The target is the flagella basal body P-ring formation protein FlgA from Burkholderiales.

Target sequence: MLDAAREVLDTRADREGWLEPQFEVVLQRPRTPLLPCRKPLAIEPVDTRQASRLRLAARCPDAEGWEQTFTLKATVSAKVAIAATAVPSGKALSDADVATERRDITSLPDAISDPATAVGQSSRRALRSGDVLRAAWLSAPVLVKRGDSVRIVAQRDGITVTVAGEAQESGARGAVVRVRNSGNGKVIRARVVDEGTVQPADL

Starting minibinder sequence: SASRARARAAYSALSDAEFERLRAVFKAKFPDFSDDEIYRIMALGPALMNVLQGPGYLNSPQFREDIRNPEDYVDQFEARPIQ

The predicted pose of the binder on its target:
Amino acid sequence: MLDAAREVLDTRADREGWLEPQFEVVLQRPRTPLLPCRKPLAIEPVDTRQASRLRLAARCPDAEGWEQTFTLKATVSAKVAIAATAVPSGKALSDADVATERRDITSLPDAISDPATAVGQSSRRALRSGDVLRAAWLSAPVLVKRGDSVRIVAQRDGITVTVAGEAQESGARGAVVRVRNSGNGKVIRARVVDEGTVQPADL
Amino acid sequence: SASRARARAAYSALSDAEFERLRAVFKAKFPDFSDDEIYRIMALGPALMNVLQGPGYLNSPQFREDIRNPEDYVDQFEARPIQ
Repeated sequence: MLDAAREVLDTRADREGWLEPQFEVVLQRPRTPLLPCRKPLAIEPVDTRQASRLRLAARCPDAEGWEQTFTLKATVSAKVAIAATAVPSGKALSDADVATERRDITSLPDAISDPATAVGQSSRRALRSGDVLRAAWLSAPVLVKRGDSVRIVAQRDGITVTVAGEAQESGARGAVVRVRNSGNGKVIRARVVDEGTVQPADL
Repeated sequence: SASRARARAAYSALSDAEFERLRAVFKAKFPDFSDDEIYRIMALGPALMNVLQGPGYLNSPQFREDIRNPEDYVDQFEARPIQ
């Protein structure tokens, strides 16, 4: 039972990208010991959304088998990204703004573990020194802002050719935004590919 | 060369004399590029211009007007090798 719960938590840690995760798991329900089973138990998750209340089902495949639901409590800690200094809302995070520290994240399932994933993003909330960075607070960096001068690019055969434009909308990498051609005022649709750089969507 | 052929086809509405005049203007703006690289830059320009100016631009009266001053036409392009 505890091994299955640890496997569930390990799988979640891998999916979430938690660095150096540590778990403590305690069986809470049922209060009585499991019934005997000659064959290996089949363990399936029932509700694993909260580490503090993991629900698993154990099924004994013996001829006179049984099935029983179990509740386990877990605590989780991991190395996470924290604000190294106060950061105003909307400011893009730099390497100097982020540090790594071990924290209990049992109640913070969206804590960002790898600081590299946070650098370049901005927070919707002002951060204080020591705040754990949470995915719910961060947004993809805006690479093109409405009103920016941008490069409209084409590439082929080892050559990049660019023409000047003006962004009519803001966007992050991959967003399709309207861009005005500086030479004739016509508006085209273009995909944001890098800071200040777009490709025509219709090429 | 293949690059020259692609560039020539891209500007098929121009006479040979007009094409060579345009090539000379590209070379003057990008003197550190090889002749083959100049043709690659030229071959990309028409696709970008059709998107920016609209389909059919290179066969339009507007292109004929724009190309009367090829220096202004070429001035809108920047180019660099991919490193």

Structures and outcomes alike are computed rather than measured, with each swap judged by how the predicted interface scores.

The first mutant carries M49I, in helix 3 of the binder, where the methionine only grazes target V163. The swap is predicted to be neutral, and the starting design remains the incumbent, the best design so far and the parent of the next mutant. I49 has no consistent partner on the target, so the original contact probably contributes little.

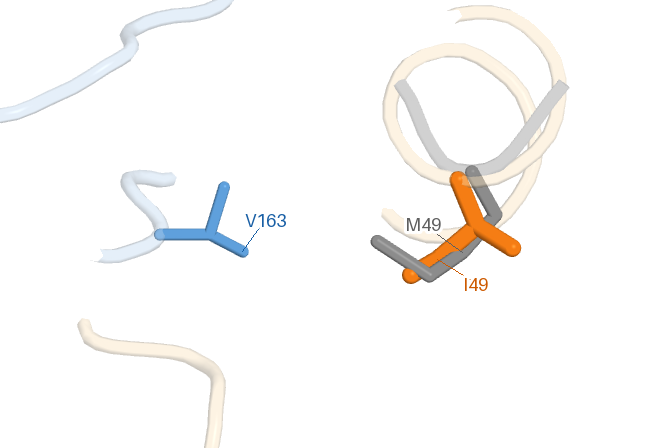
M49I beside target V163, with the old side chain in gray, the new one in orange and target residues in blue. In every panel, a dashed line is a polar contact in that particular model; some don't hold up in repeat predictions, and the text doesn't count them.

L52S replaces a helix 3 leucine that nestles among target I152, V163, N181 and I188 and makes a backbone hydrogen bond to target N184. By the score, little changes. The binder repositions, leaving S52 in faint contact with target D202. Binder Q53 loses its hydrogen bond to target N184, while binder A47 meets target L203 and binder L48 meets target I152 and V153. This new nonpolar packing may compensate for the missing leucine.

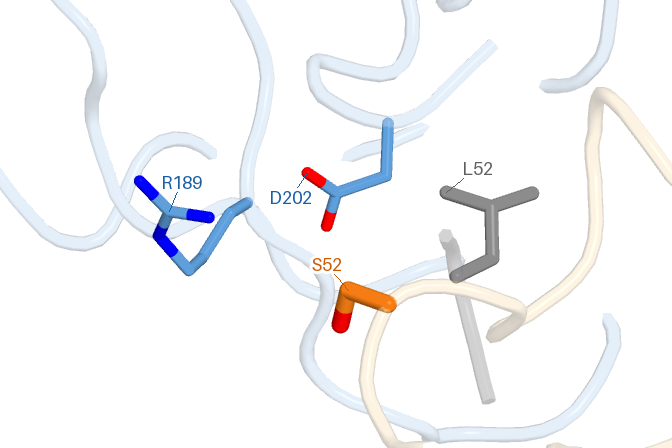
L52S with target R189 and D202, the incumbent superposed on the mutant's pose.

Q53Y/R80E/I82Q alters helix 3, the binder's strand and the loop after it. Q53 hydrogen-bonds to target N184 and, through the backbone, to target K186. R80 pairs backbones with target T160 near the like-charged target R151, and I82 lies against target Q155, G158 and I159. The combined effect is predicted to be neutral. Y53 rests on target N184 without either hydrogen bond, E80 preserves the pairing, and binder V51 gains contact with target I188. Q82 retains a backbone bond to target G158 and adds hydrogen bonds to target Q155 and G158. These bonds and the relief of charge repulsion may be minor, or offset by the losses.

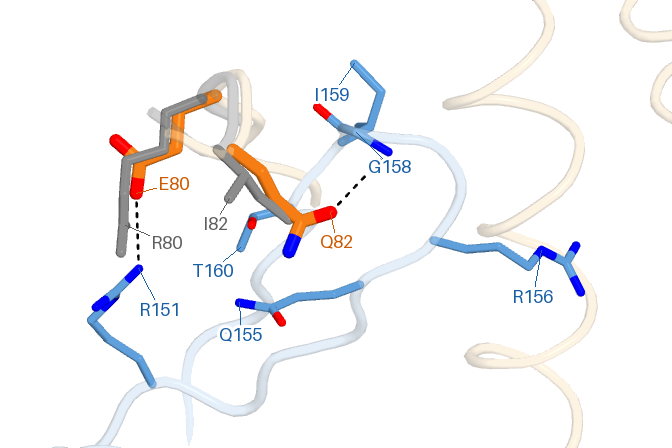
I82Q and R80E among target R151, Q155, G158, I159 and T160.

L52F/Q76T/R80I enlarges the leucine beside target I152 and I188, shortens a helix 5 glutamine that skims target T162 to A164, and changes the strand residue paired with target T160. This mutant is inferior by the score. It cannot be placed reliably on the target, so its contacts are unknown. Phenylalanine may crowd the leucine's site, but its effect cannot be separated from the other swaps.

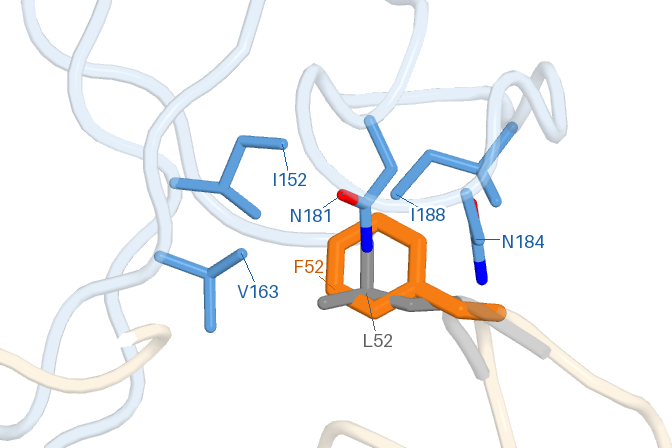
L52F with target I152, V163, N181, N184 and I188.

R6A removes a helix 1 arginine that forms a salt bridge with target D157. The predicted effect is negligible. A6 makes no lasting contact, which suggests that the bridge is dispensable, as ion pairs often are when water competes for both charges.

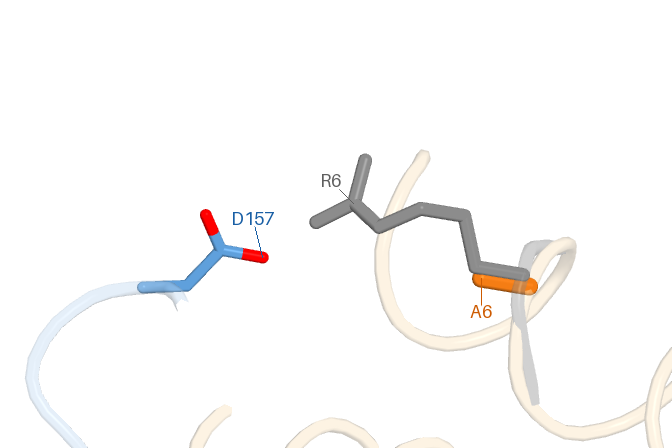
R6A and target D157.

In L52H/F77T/P81S, the leucine next to target I152 and I188 changes along with loop residue F77, which covers target V161 and V163, and strand residue P81, which brushes target G158. The combination is expected to hurt. No dependable binding mode emerges. Making two nonpolar contact residues more polar at once is a plausible cause, although no single swap can be blamed.

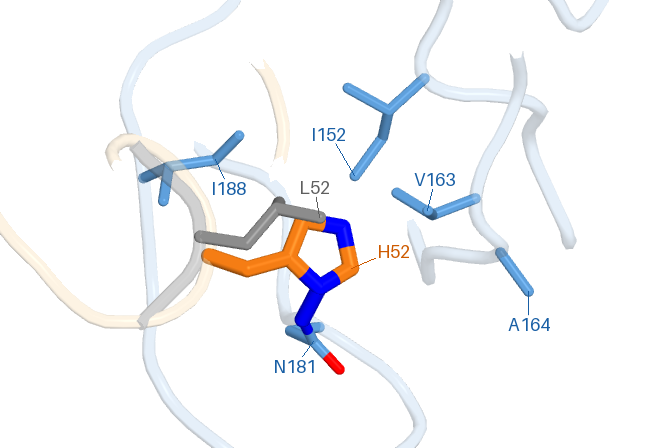
L52H with target I152, V163, A164, N181 and I188.

R6Y/R40W/L48Y introduces three aromatic side chains. R6 pairs with the charge of target D157, R40 in helix 3 hydrogen-bonds to that aspartate's backbone, and L48 in the same helix leans on target V163. The predicted effect is strongly negative, and the binder's position becomes uncertain. Since R6 can be removed without cost, bulk at binder position 40 or 48 is the likelier cause, though losing both arginines could also matter.

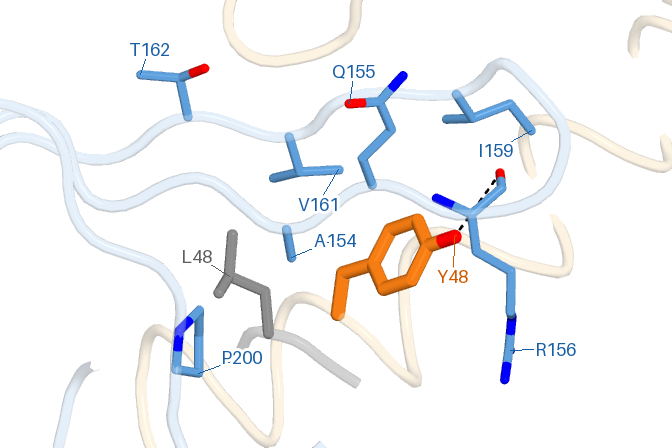
L48Y with target A154, Q155, R156, I159, V161, T162 and P200.

V51M/E78T/A79Q changes a helix 3 valine that contacts target P200 and L203, plus two strand residues: E78, whose backbone pairs with target T162, and A79, which lightly touches target T160 and V161. The mutant is predicted to be deleterious. Its placement is too uncertain for contacts to be read. The longer side chains at binder positions 51 and 79 may lack room, but neither is tested alone here.

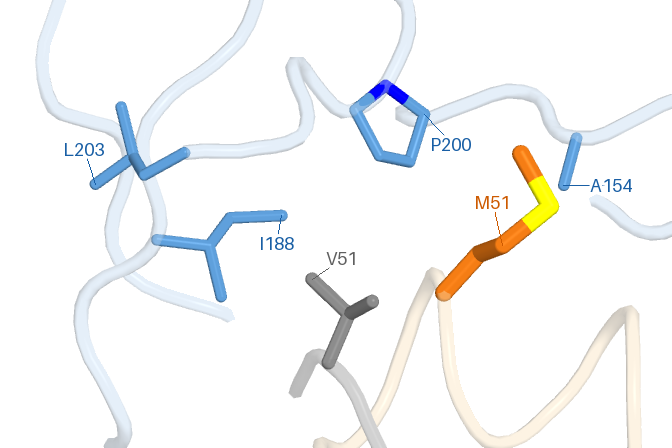
V51M with target A154, I188, P200 and L203.

Q53K replaces the helix 3 glutamine that rests on and hydrogen-bonds to target N184, with a further backbone bond to target K186. The swap is predicted to be beneficial, and this mutant becomes the incumbent. K53 keeps the packing and the backbone bond but gives up the hydrogen bond to target N184. These contacts do not explain the gain.

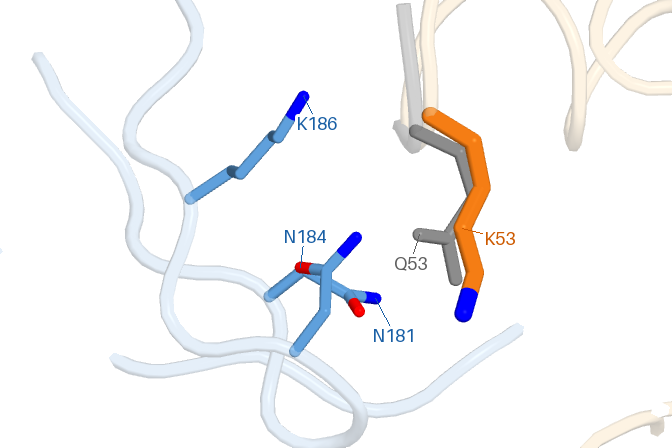
Q53K beside target N181, N184 and K186.

I82R, made on the Q53K background, puts a charge in the binder's terminal loop, where isoleucine lies across target Q155, G158 and I159 and shares a backbone hydrogen bond with that glycine. By the score, the mutant is far inferior. R82 only skims target D157 and G158, and the binder moves. Binder I41 and L48 take over from F33 and E37 against target I159, and the salt bridge from binder R6 breaks. Glutamine was tolerated here alongside other swaps, so arginine's length or charge seems a likelier problem than polarity itself.

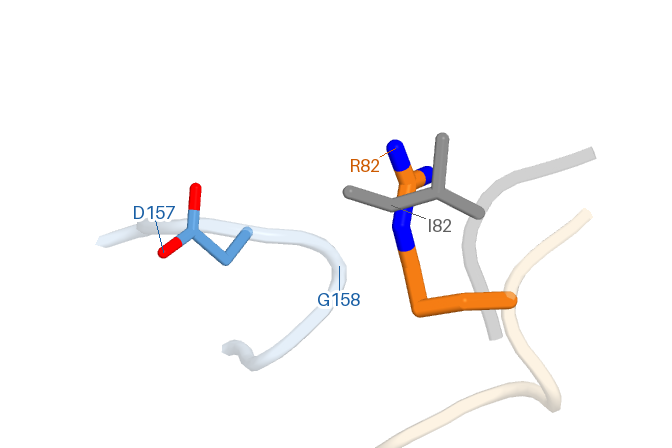
I82R with target D157 and G158, the incumbent superposed on the mutant's pose.

A79V adds two methyl groups to the strand alanine that sits in light contact with target T160 and V161. This is expected to hurt greatly. V79 instead meets target I159 in a displaced pose, and binder F33 and E37 again lose that residue. The alanine's sparse contacts may reflect a tight space, in which a branched side chain cannot fit without moving the binder.

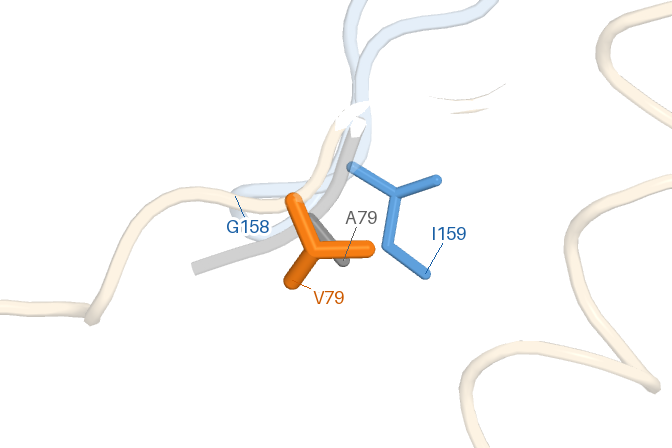
A79V with target G158 and I159, the incumbent overlaid on the mutant's pose.

K27R/P81R/I82R places arginines at a helix 2 position with no regular target contact, at the proline bordering target G158, and at the isoleucine against target Q155, G158 and I159. The predicted effect is negative. Neither R27 nor R81 engages the target consistently, R82 just reaches target D157, and binder R40 no longer packs against that aspartate. I82R could account for the decline, although the contacts do not show why it is milder than with that swap alone.

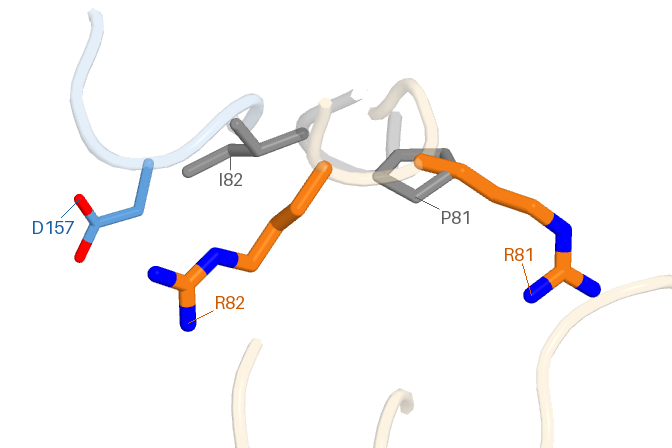
I82R and P81R with target D157, the incumbent superposed on the mutant's pose.

S12A/V51I/I82R combines the same terminal swap with changes to a loop serine that has no stable partner and to the valine, which in this incumbent contacts target I188 and P200. The mutant is inferior by the score. The binder shifts, with I51 against target P200 and L203 and neither A12 nor R82 holding a contact. Loss of the terminal loop's grip is again the likely reason, and the other swaps do not restore it.

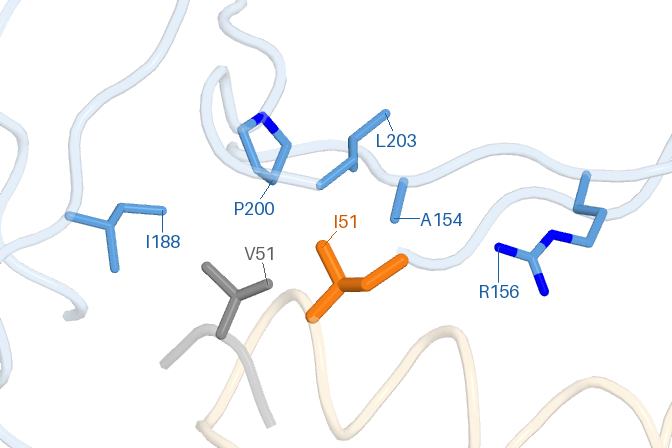
V51I, from S12A/V51I/I82R, with target A154, R156, I188, P200 and L203.

A79T returns to the alanine beside target T160 and V161 with a polar side chain shaped like valine. It is predicted to be strongly deleterious, and no trustworthy pose results. Threonine and valine both branch at the beta carbon, so their shared outcome points to size or shape more than polarity. Their usual preference for strands does not appear to compensate.

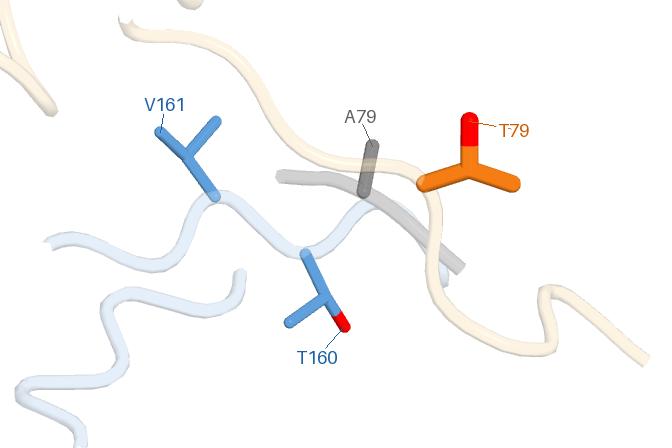
A79T beside target T160 and V161.

R80P changes the strand residue whose backbone hydrogen-bonds to that of target T160. The predicted effect is large and negative. P80 loses the pairing and only brushes target G158 and I159, while the binder slides and its F33 and E37 leave target I159. Proline lacks an amide hydrogen and restricts the backbone, which probably disrupts a strand pairing that glutamate at this position preserves.

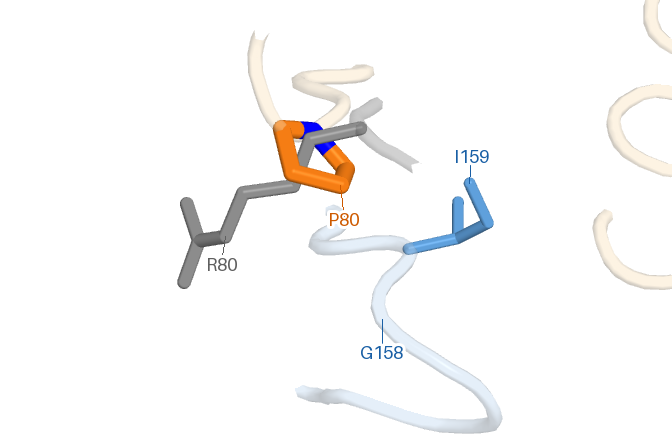
R80P with target G158 and I159, the incumbent overlaid on the mutant's pose.

V51I/A79V/I82R brings together swaps at the valine on target I188 and P200, the alanine by target T160 and V161, and the isoleucine on target Q155, G158 and I159. This mutant is far inferior by the score. In its altered pose, I51 meets target P200 and L203, V79 meets target I159, and R82 has no persistent partner. A79V and I82R are each costly alone, so the result need not implicate V51I.

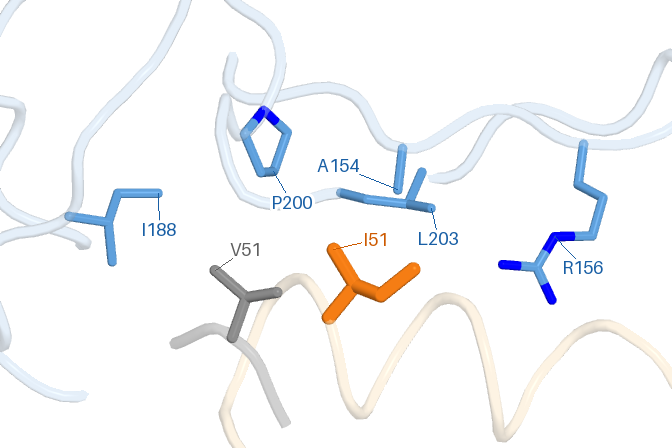
V51I, from V51I/A79V/I82R, with target A154, R156, I188, P200 and L203.

P46M/N50A/R80K changes two helix 3 residues that lack consistent target contacts, along with the arginine paired with target T160. The combination is expected to help and becomes the incumbent, retaining Q53K. M46 and A50 also lack steady partners, and K80 keeps the backbone pairing. Binder R6 loses its salt bridge and binder L52 leaves target V163, so the contacts offer no clear explanation. Methionine and alanine favor helices more than proline and asparagine do and may steady helix 3, but no swap can be credited individually.

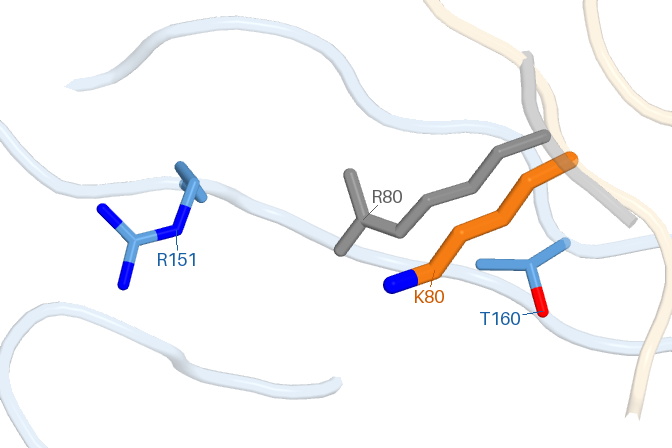
R80K with target R151 and T160.

L44H replaces a helix 3 leucine that lies over target A154, Q155, R156 and V161. The swap is predicted to be deleterious. H44 hydrogen-bonds to the backbone of target R156 and contacts target R156, D157 and V161, but no longer covers target A154 or Q155. Binder L48 also gains contact with target V161. The new bond probably fails to repay the lost packing and the cost of burying a polar ring.

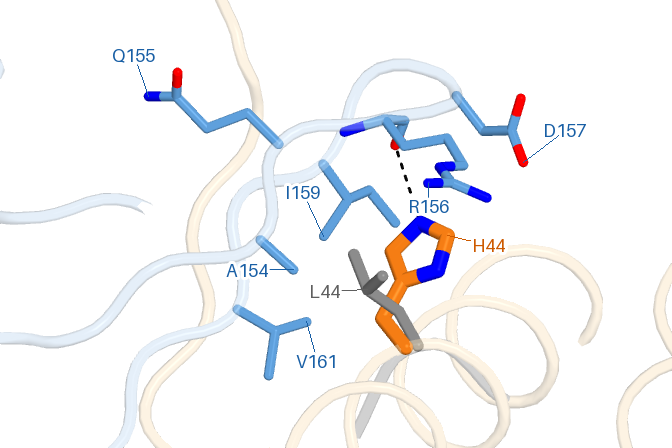
L44H among target A154, Q155, R156, D157, I159 and V161.

The best design overall carries P46M/N50A/Q53K/R80K. It is far superior to the starting design by the score, and its interface is predicted with confidence.

Final sequence: SASRARARAAYSALSDAEFERLRAVFKAKFPDFSDDEIYRIMALGMALMAVLKGPGYLNSPQFREDIRNPEDYVDQFEAKPIQ

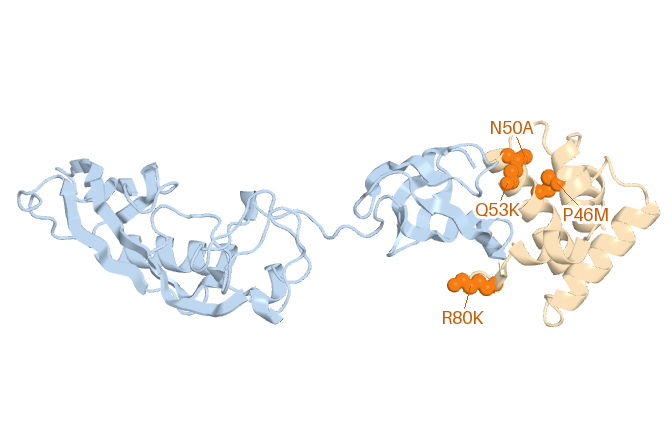
The final complex, with the target in pale blue, the binder in pale orange and side chains that differ from the start as orange spheres.

The predictions favor a binder that pairs a short strand with FlgA and covers the neighboring nonpolar surface with a helix. Binder E78, K80 and I82 make backbone hydrogen bonds to target T162, T160 and G158, respectively. Binder position 80 keeps its bond as arginine, lysine or glutamate, whereas proline is disfavored. Alanine is preferred at binder position 79, where even valine and threonine seem too bulky. At binder position 82, isoleucine fits and glutamine appears tolerable, but every mutant with arginine fares worse.

Along helix 3, the favored design presents aliphatic side chains: I41 to target I159 and V161, L44 to target A154 and V161, L48 to target A154, V163 and L203, V51 to target I188 and L203, and L52 to target I152 and I188. Binder F33 and E37 also flank target I159, binder F77 covers target V161 and V163, and binder R40 bonds to the backbone of target D157. Histidine is disfavored at binder position 44. Aromatic replacements at binder positions 40, 48 and 52 are suspect, though tested only in combination, and serine at 52 is tolerated with a change of pose.

Lysine is favored at binder position 53, where it hydrogen-bonds to target N181 in the final model, while the salt bridge from binder R6 appears optional. The predictions also favor helix-forming residues at binder positions 46 and 50 together with lysine at 80, a combination that leaves the strand pairing intact.